Designing a nanobody against a VapC45 PIN like domain-containing protein

The target was a VapC45 PIN like domain-containing protein from Alphaproteobacteria.

Target sequence: MAKVKAIGQRGSWFADVDGERLPCVHQHWVAGNRYHDPQAIPGEKKWDELIGAIRRGRVILTKDKVSADQRSFKRRGYVAVFAVDDVKVYGNDLTFRLANRISELV

Starting nanobody, numbered sequentially along the chain: QVQLVESGGGLVQPGGSLRLSCVASGFTSSFYSVNWFRQAPGKEREFVAGVRSGNGRTYYADSVKGRFTVSRDDAKNTVYLQMNSLKPEDTGVYYCKRVDYLTRTVLWGQGTQVTVSS

Backbone model:
């Protein structure tokens, strides 16, 4: 399958795919078809923007690698756009289902 | 084994201060976050404040901004929560939660009681 290009700054919480700005979530937090980030901060401006965008139902799955100094994640690529649903936020936990793979990315 | 132990809770009058400690032992990684939560009787556990080890960035719930400060002492493997201008609504059991970014391990301490009462 031909891959679609994602355009974004390294480490940005959003990227553009076919002219649509979509939220980025790390593959690191995926197990099976479920995303679970246990250190989200609801109520913080950037987190609220991200969560609101995720609730619109589509996300970019990113590939990230721990830096050599073990102090950050380094963006290594964009994997796919997914349709998502069942978005839940409680405490520091952000979870949702990766329902359908929409496109492969480059 | 990685362990988290909170301490520093107690009884304090409104307007008073306390400093909580979250001591970690048996670390397997230096890439983590620590978040403080609190739980009042009959209520859900709620986020209070947190820090990420890598960039040192801190986060606060709106209800505690300007009153609480989170900090780290890496030499002691300790994260602190300085609580100033305490109010009765700050009463609860305070927990620290550590997320290890390499292993995705989530650990909780057993909690320390904070009571703000006149």
């Amino acid at each position: 399958m031909a891959k679609v290009k994602a355009i974004g700054q390294r480490g940005s919480w959003f990227a553009d795919v076919d002219g649509e700005r979509l939220p980025c979530v790390h593959q690191h937090w995926v197990a099976g078809n479920r995303y679970h980030d246990p250190q989200a901060i609801p109520g913080e401006k950037k987190w609220d923007e991200l969560i609101g965008a995720i609730r619109r139902g589509r996300v970019i799955l990113t590939k990230d690698k721990v830096s050599a100094d073990q102090r950050s994640f380094k963006r290594r690529g964009y994997v796919a756009v997914f349709a998502v649903d069942d978005v839940k936020v409680y405490g520091n936990d952000l979870t949702f289902r990766l329902a359908n793979r929409i496109s492969e990315l480059v | 084994q990685v362990q988290l132990v909170e301490s520093g809770g107690g009884l304090v009058q409104p307007g008073g201060s306390l400093r909580l400690s979250c001591v970690a032992s048996g670390f397997t990684s230096s890439f983590y976050s620590v978040n403080w939560f609190r739980q009042a009787p009959g209520k859900e556990r709620e986020f209070v404040a947190g820090v990420r080890s890598g960039n040192g960035r801190t986060y606060y719930a709106d209800s505690v901004k300007g009153r609480f400060t989170v900090s780290r002492d890496d030499a002691k493997n300790t994260v602190y929560l300085q609580m100033n201008s305490l109010k009765p609504e700050d009463t609860g059991v305070y927990y620290c939660k550590r997320v290890d970014y390499l292993t995705r391990t989530v650990l909780w301490g057993q909690g320390t009681q904070v009571t703000v009462s006149s």

All structures and changes in binding were computational predictions, and none was checked by measurement.

Step 1 tried F31N+N35D. The binder's Phe31, in CDR1, rested against target Val66, Gln70, Arg71, Ser72 and Phe73, while its Asn35 hydrogen-bonded to target Asn92. With both replacements in place, the binder was predicted to bind far worse than the starting design, which remained the current lead. No reliable pose emerged. A small amide probably could not cover the ring's patch, although the new charge at 35 may also have hurt.

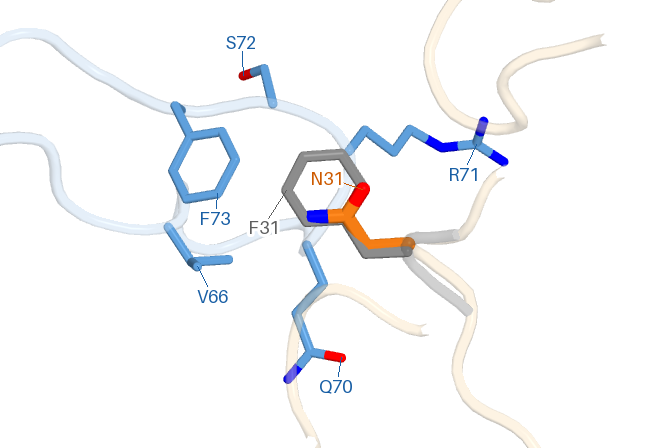
F31N is overlaid on the earlier pose, with the old side chain gray, the new one orange, and target Val66, Gln70, Arg71, Ser72 and Phe73 blue. Throughout, dashed lines are the polar contacts of just the one model drawn; the text counts only contacts that most of the models share.

Step 2, F31W+R104L, enlarged that ring and replaced Arg104 in CDR3, which lay against target His28 and Trp29 and hydrogen-bonded to the backbone of His28 and Val30. The variant was modelled as much looser than the current lead. Its placement was uncertain. Leucine cannot make arginine's side-chain hydrogen bonds, and tryptophan may have been too bulky.

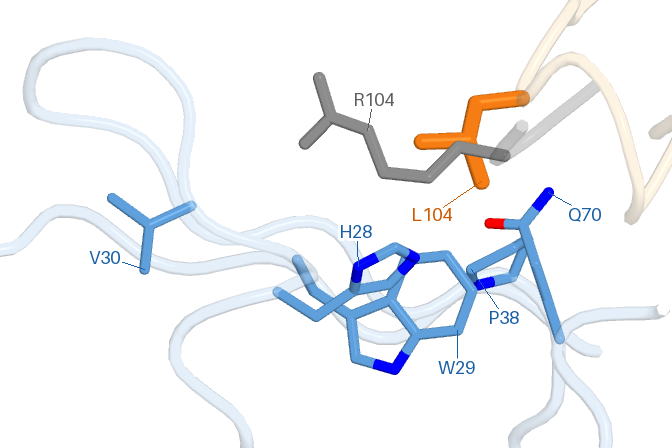
R104L is shown with target His28, Trp29, Val30, Pro38 and Gln70.

Step 3, F31S+L102D, changed two binder residues that both touched target Val66 and Gln70. The pair was computed to weaken binding greatly. The new contacts could not be established, but exchanging hydrophobic groups for a hydroxyl and a carboxylate plausibly left the target's valine without a suitable partner.

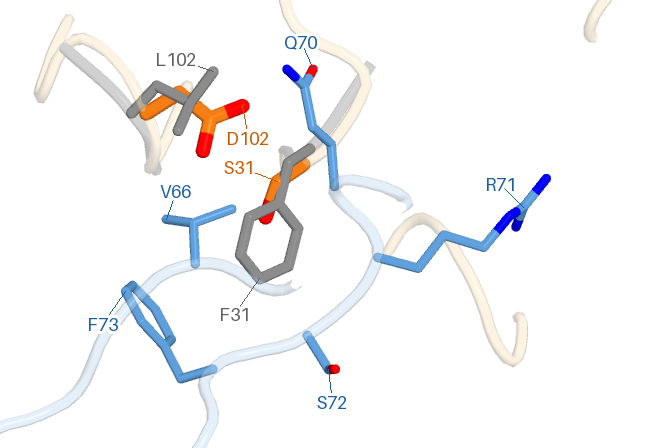
F31S+L102D is overlaid on the earlier pose beside target Val66 and Gln70 through Phe73.

Step 4 made F31Y+L102V at the same binder positions over target Val66 and Gln70. With these in place, the binder was expected to bind worse, though the loss was smaller than in step 3. There was again no dependable pose. Keeping aromatic and aliphatic character may have limited the damage, while the added hydroxyl or shorter branch still spoiled the fit.

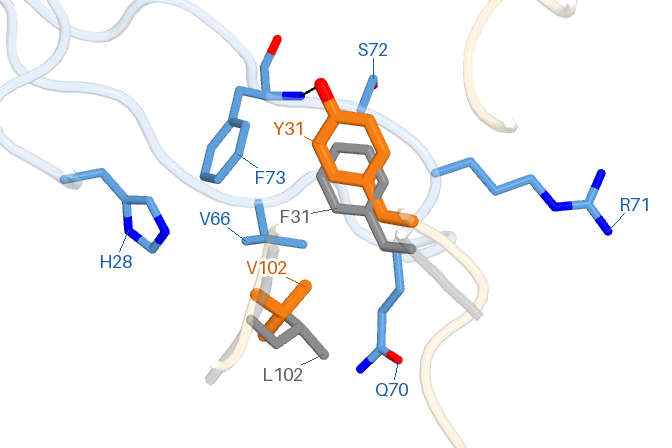
F31Y+L102V is shown with target His28, Val66 and Gln70 through Phe73.

Step 5 was V99I+R104T, both in CDR3. Binder Val99 sat against target Trp29 and Pro38, and binder Arg104 held the stretch from His28 to Val30. The prediction was a far looser complex than the current lead's, with no settled geometry. Threonine was probably too short to reach the target backbone, and isoleucine's extra carbon could not be judged separately.

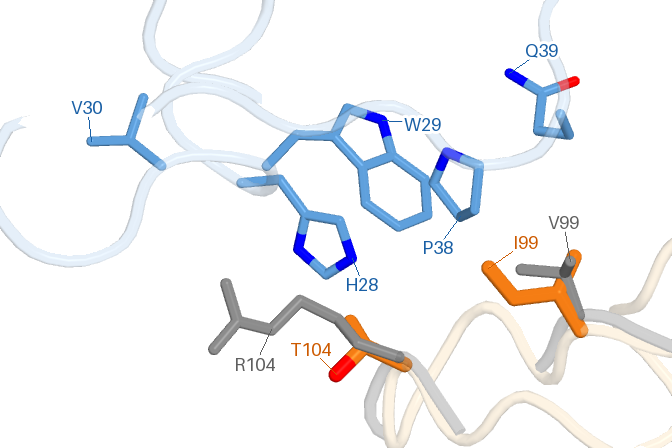
V99I+R104T is overlaid on the earlier pose near target His28, Trp29, Val30, Pro38 and Gln39.

Step 6 tried Y101E+R104I. Binder Tyr101 shared target Trp29 with Arg104, also touched target Phe73, and hydrogen-bonded to Gln39 and, through its own backbone, to His28. These replacements sharply weakened predicted binding. The variant could not be placed reliably, perhaps because two large side chains had been withdrawn from Trp29 at once.

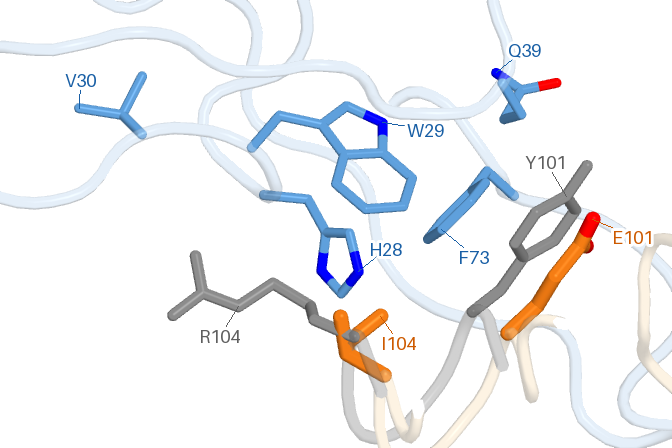
Y101E+R104I is overlaid on the earlier pose with target His28, Trp29, Val30, Gln39 and Phe73.

Step 7, F31L+R104Y, altered the binder's ring beside target Phe73 and its arginine beside target His28 and Trp29. With this pair, the binder was computed to bind much worse. No trustworthy structure resulted. Leucine lacks a flat aromatic face and tyrosine lacks arginine's spread of hydrogen-bond donors, so either loss could have been responsible.

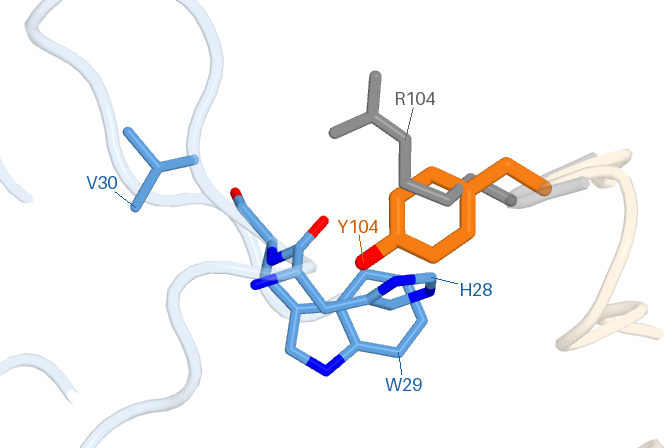
R104Y is overlaid on the earlier pose next to target His28, Trp29 and Val30.

Step 8 was F31S+G54T. Binder Gly54, in CDR2, only grazed target Arg71, part of the patch covered by binder Phe31. The variant was predicted to be far looser than the current lead, and its pose was unresolved. Every pair that removed Phe31 had lost ground, which cast suspicion on that replacement without clearing the threonine.

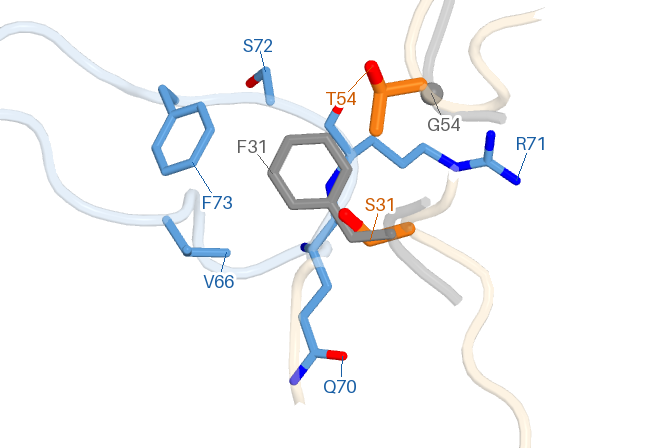
F31S+G54T is overlaid on the earlier pose by target Val66 and Gln70 through Phe73.

Step 9 made S33N+R104Y. Binder Ser33, in CDR1, lightly touched target Gln39, while Arg104 supplied its bonds to the target's His28 and Val30 backbone. The replacements were modelled as weakening binding severely, and left no clear arrangement to inspect. Loss of the arginine seemed the likelier cause, although it was never tested alone.

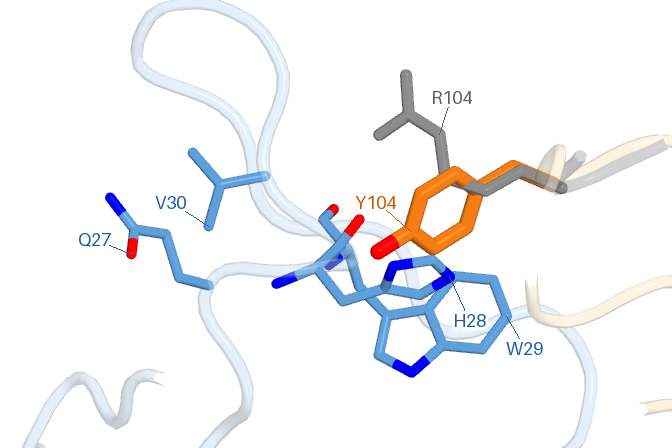
R104Y is overlaid on the earlier pose alongside target Gln27, His28, Trp29 and Val30.

Step 10 tried Y59G+Y101Q. Binder Tyr59, in CDR2, leaned on target Ile41 and Glu44, and binder Tyr101 on target Trp29, Gln39 and Phe73. With both rings replaced, the binder was predicted to bind far better, and it became the current lead.

Gly59 just brushed target Ile41 through Glu44, and Gln101 kept the backbone bond to His28 and the contact with Gln39. Elsewhere, binder Phe47 reached target Pro42, and binder Arg52 hydrogen-bonded to Gln39 and settled against Ile41. Binder Arg57 lost its salt bridge to target Glu44 but also escaped the like charge of Lys46. Removing bulk may have let neighbouring residues seat better, though neither replacement could take the credit alone.

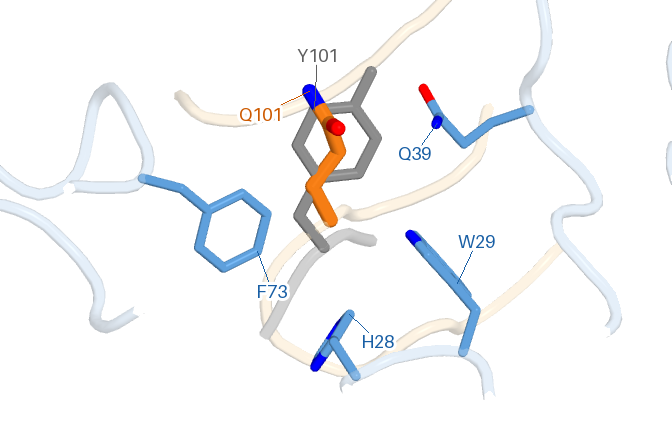
Y101Q is shown with target His28, Trp29, Gln39 and Phe73.

Step 11 applied S33E+Q101N to this lead, in which binder Ser33 hydrogen-bonded to target Gln39 and binder Gln101 lay against it. The variant was computed to be much looser. Glu33 merely rested on Gln39, while Asn101 bonded to it, kept the His28 link and touched target Phe73. Binder Arg52 lost its hold on Gln39 and Ile41. A larger, charged residue at 33 may have disturbed the network around Gln39, though the shorter amide could have contributed.

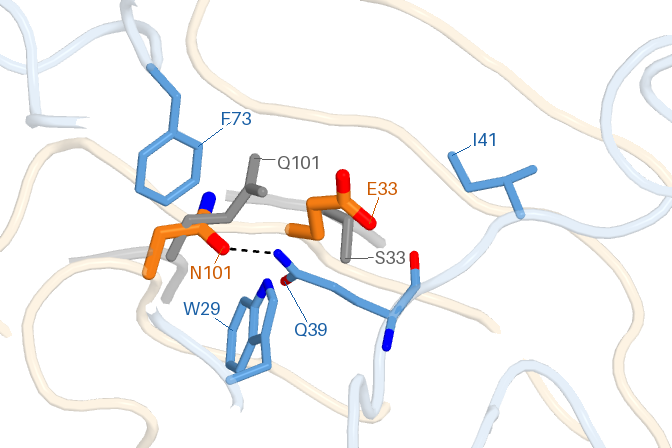
S33E+Q101N is shown with target Trp29, Gln39, Ile41 and Phe73.

Step 12 was S30G+G54S. Binder Ser30, in CDR1, skimmed target Gln70 and Arg71, and binder Gly54 was marginally in contact with Arg71. The pair strengthened predicted binding and was carried forward. The backbone of Gly30 now hydrogen-bonded to Arg71, Ser54 met target Ser72, and the binder's Arg72 no longer sat close to the target's Arg71. A more adaptable loop, a little added packing and less charge repulsion were all plausible contributors.

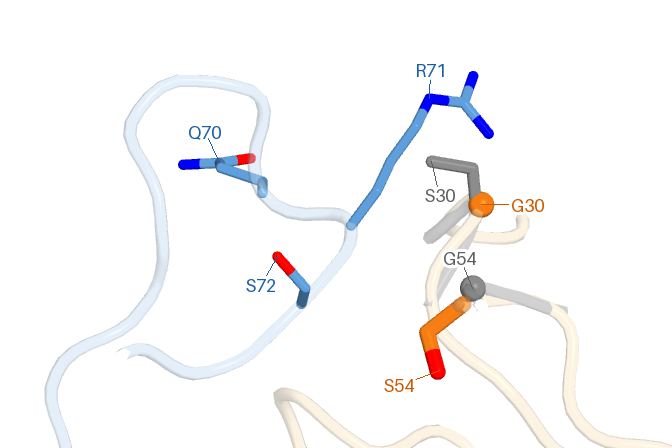
S30G+G54S is shown beside target Gln70, Arg71 and Ser72.

Step 13 tried T58K+L102D. Binder Thr58, in CDR2, was at the fringe of target Ile41 and Glu44, while Leu102, in CDR3, covered target Val66 and Gln70. With these charges in place, the binder was expected to bind far worse. No credible pose was found. As in step 3, aspartate beside a nonpolar valine was a likely liability, and the lysine's share was unknown.

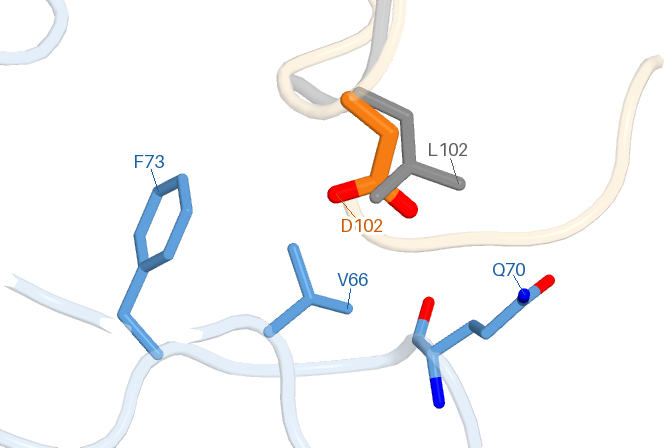
L102D is overlaid on the earlier pose near target Val66, Gln70 and Phe73.

Step 14 made V51I+R104T. Binder Val51, in CDR2, hardly reached target Ile41, whereas Arg104 still bonded to the target's His28 backbone and lay along His28 and Trp29. The variant was modelled as far looser than the current lead, with an undetermined binding mode. This echoed step 5 and again suggested a need for arginine's reach and donors.

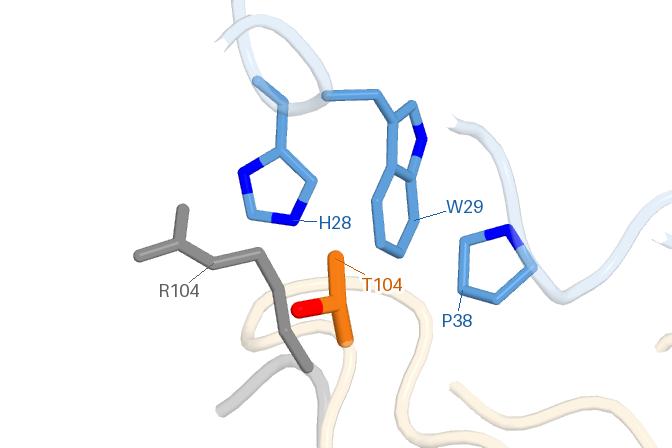
R104T is overlaid on the earlier pose with target His28, Trp29 and Pro38.

Step 15 was N35A+R52Q. Binder Asn35 rested on target Asn92. Binder Arg52, in CDR2, hydrogen-bonded to the backbone and side chain of target Gln39, touched Ile41 and formed a salt bridge with Glu44. The replacements were computed to strengthen binding, and the variant became the current lead.

Gln52 preserved the bonds to Gln39 and the Ile41 contact without the salt bridge, and Ala35 retained only a faint touch on Asn92. Binder Phe47 gained contact with target Asn92, and binder Arg57 with target Trp13. Hydrogen bonding therefore seemed to matter more than charge at 52, and alanine may have made room for Phe47.

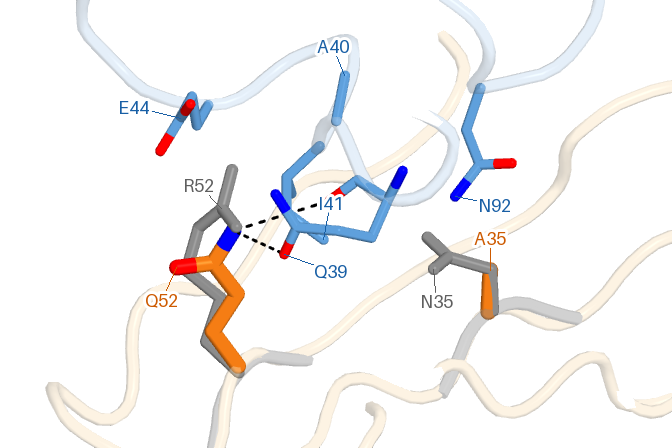
N35A+R52Q is shown with target Gln39, Ala40, Ile41, Glu44 and Asn92.

Step 16, A35G+G59N, changed two lightly engaged binder residues, Ala35 near target Asn92 and Gly59 along the target loop from Ile41 to Glu44. With these in place, the binder was predicted to bind much worse. Gly35 made no lasting contact, and Asn59 pressed on Ile41. Binder Ser33 gained a bond to target Gln39, but Gln52 lost its bonds there, and a backbone-to-backbone bond between binder Tyr60 and target Pro42 disappeared. A side chain at 59 probably held the loop away, although glycine at 35 may also have loosened the binder's structure.

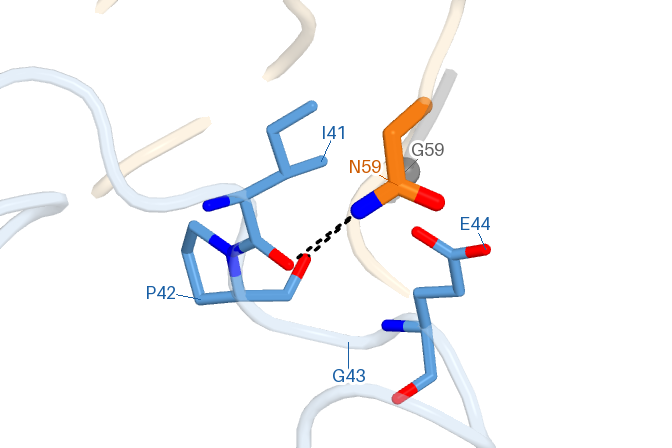
G59N is shown against target Ile41, Pro42, Gly43 and Glu44.

Step 17 tried L102P+R104Y in CDR3, where the leucine touched target Val66 and the arginine held target His28 and Trp29. The computed complex was far looser than the current lead's and had no well-defined pose. Proline may have distorted the loop, compounding an arginine replacement that had already featured in the losses of steps 7 and 9.

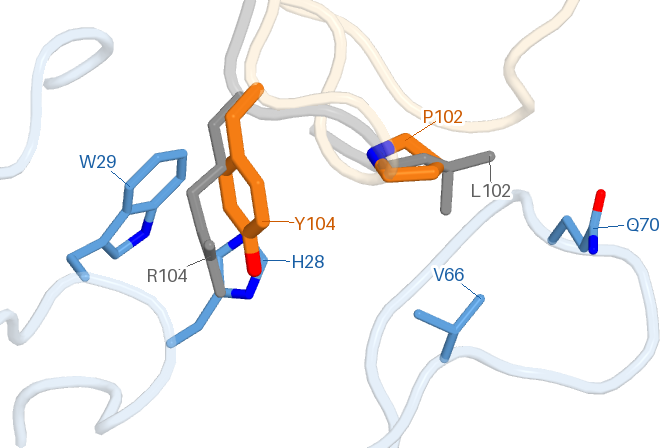
L102P+R104Y is overlaid on the earlier pose by target His28, Trp29, Val66 and Gln70.

Step 18 was G30S+G59E. In the current lead, binder Gly30 only grazed target Arg71, and binder Gly59 skirted target Ile41 through Glu44. The pair was predicted to weaken binding greatly. Ser30 made little contact, while Glu59 lay against Ile41 and close to the like charge of Glu44. The bond from binder Tyr60 to target Pro42 was lost again, as was the one from binder Gln52 to the Gln39 backbone. Since tyrosine, asparagine and glutamate at 59 all belonged to less favoured designs, bulk was the likely common problem, with repulsion added here.

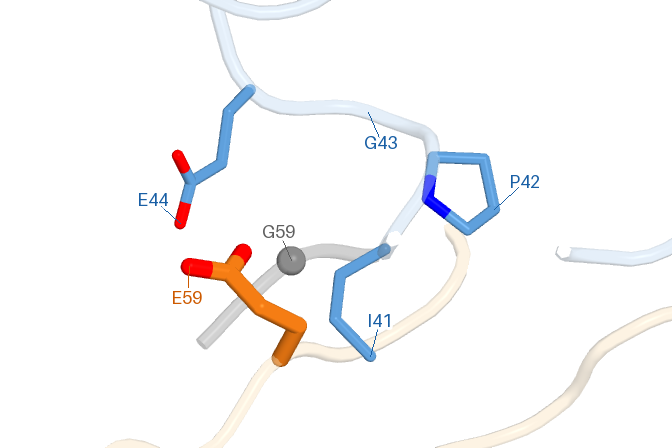
G59E is shown with target Ile41, Pro42, Gly43 and Glu44.

The best design overall was the lead from step 15, carrying S30G+N35A+R52Q+G54S+Y59G+Y101Q. It was predicted to bind far better than the starting nanobody, and its interface was modelled with confidence.

Final sequence: QVQLVESGGGLVQPGGSLRLSCVASGFTSGFYSVAWFRQAPGKEREFVAGVQSSNGRTGYADSVKGRFTVSRDDAKNTVYLQMNSLKPEDTGVYYCKRVDQLTRTVLWGQGTQVTVSS

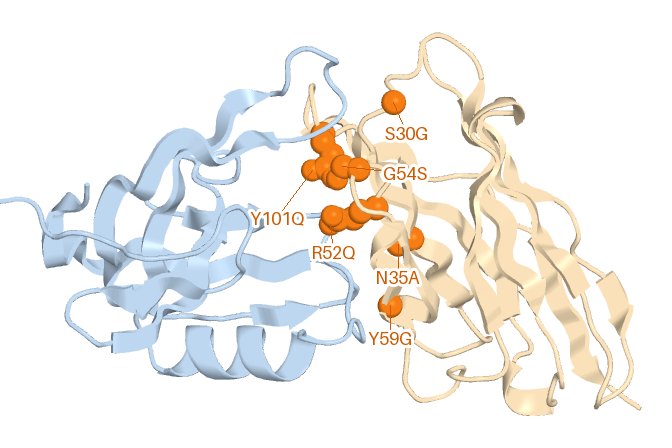
The whole final complex is shown with the target pale blue, the binder pale orange, and the side chains that differ from the start as orange spheres.

The predictions favoured a binder that kept phenylalanine at 31 against target Gln70 through Phe73, leucine at 102 on target Val66, and arginine at 104 on target His28 and Trp29. Around target Gln39 they favoured neutral hydrogen-bonding side chains, with glutamine at both 52 and 101. Small residues suited the other changed sites: glycine at 30, alanine at 35, serine at 54, and glycine at 59, which probably let the binder's Tyr60 backbone meet target Pro42.

Several unchanged binder residues also carried the final modelled interface. Framework Phe37 and Phe47 covered target Gly91 and Asn92, and Val99 and Val106 lay on target Pro38. Binder Lys97 paired with target Asp93, and binder Arg57 once more paired with target Glu44.

The predictions argued against replacing binder Phe31 or Arg104, putting aspartate or proline at 102, enlarging Ser33, or adding a side chain at 59, whether neutral or acidic. Because all replacements came in pairs, each of these single-position preferences remained an inference.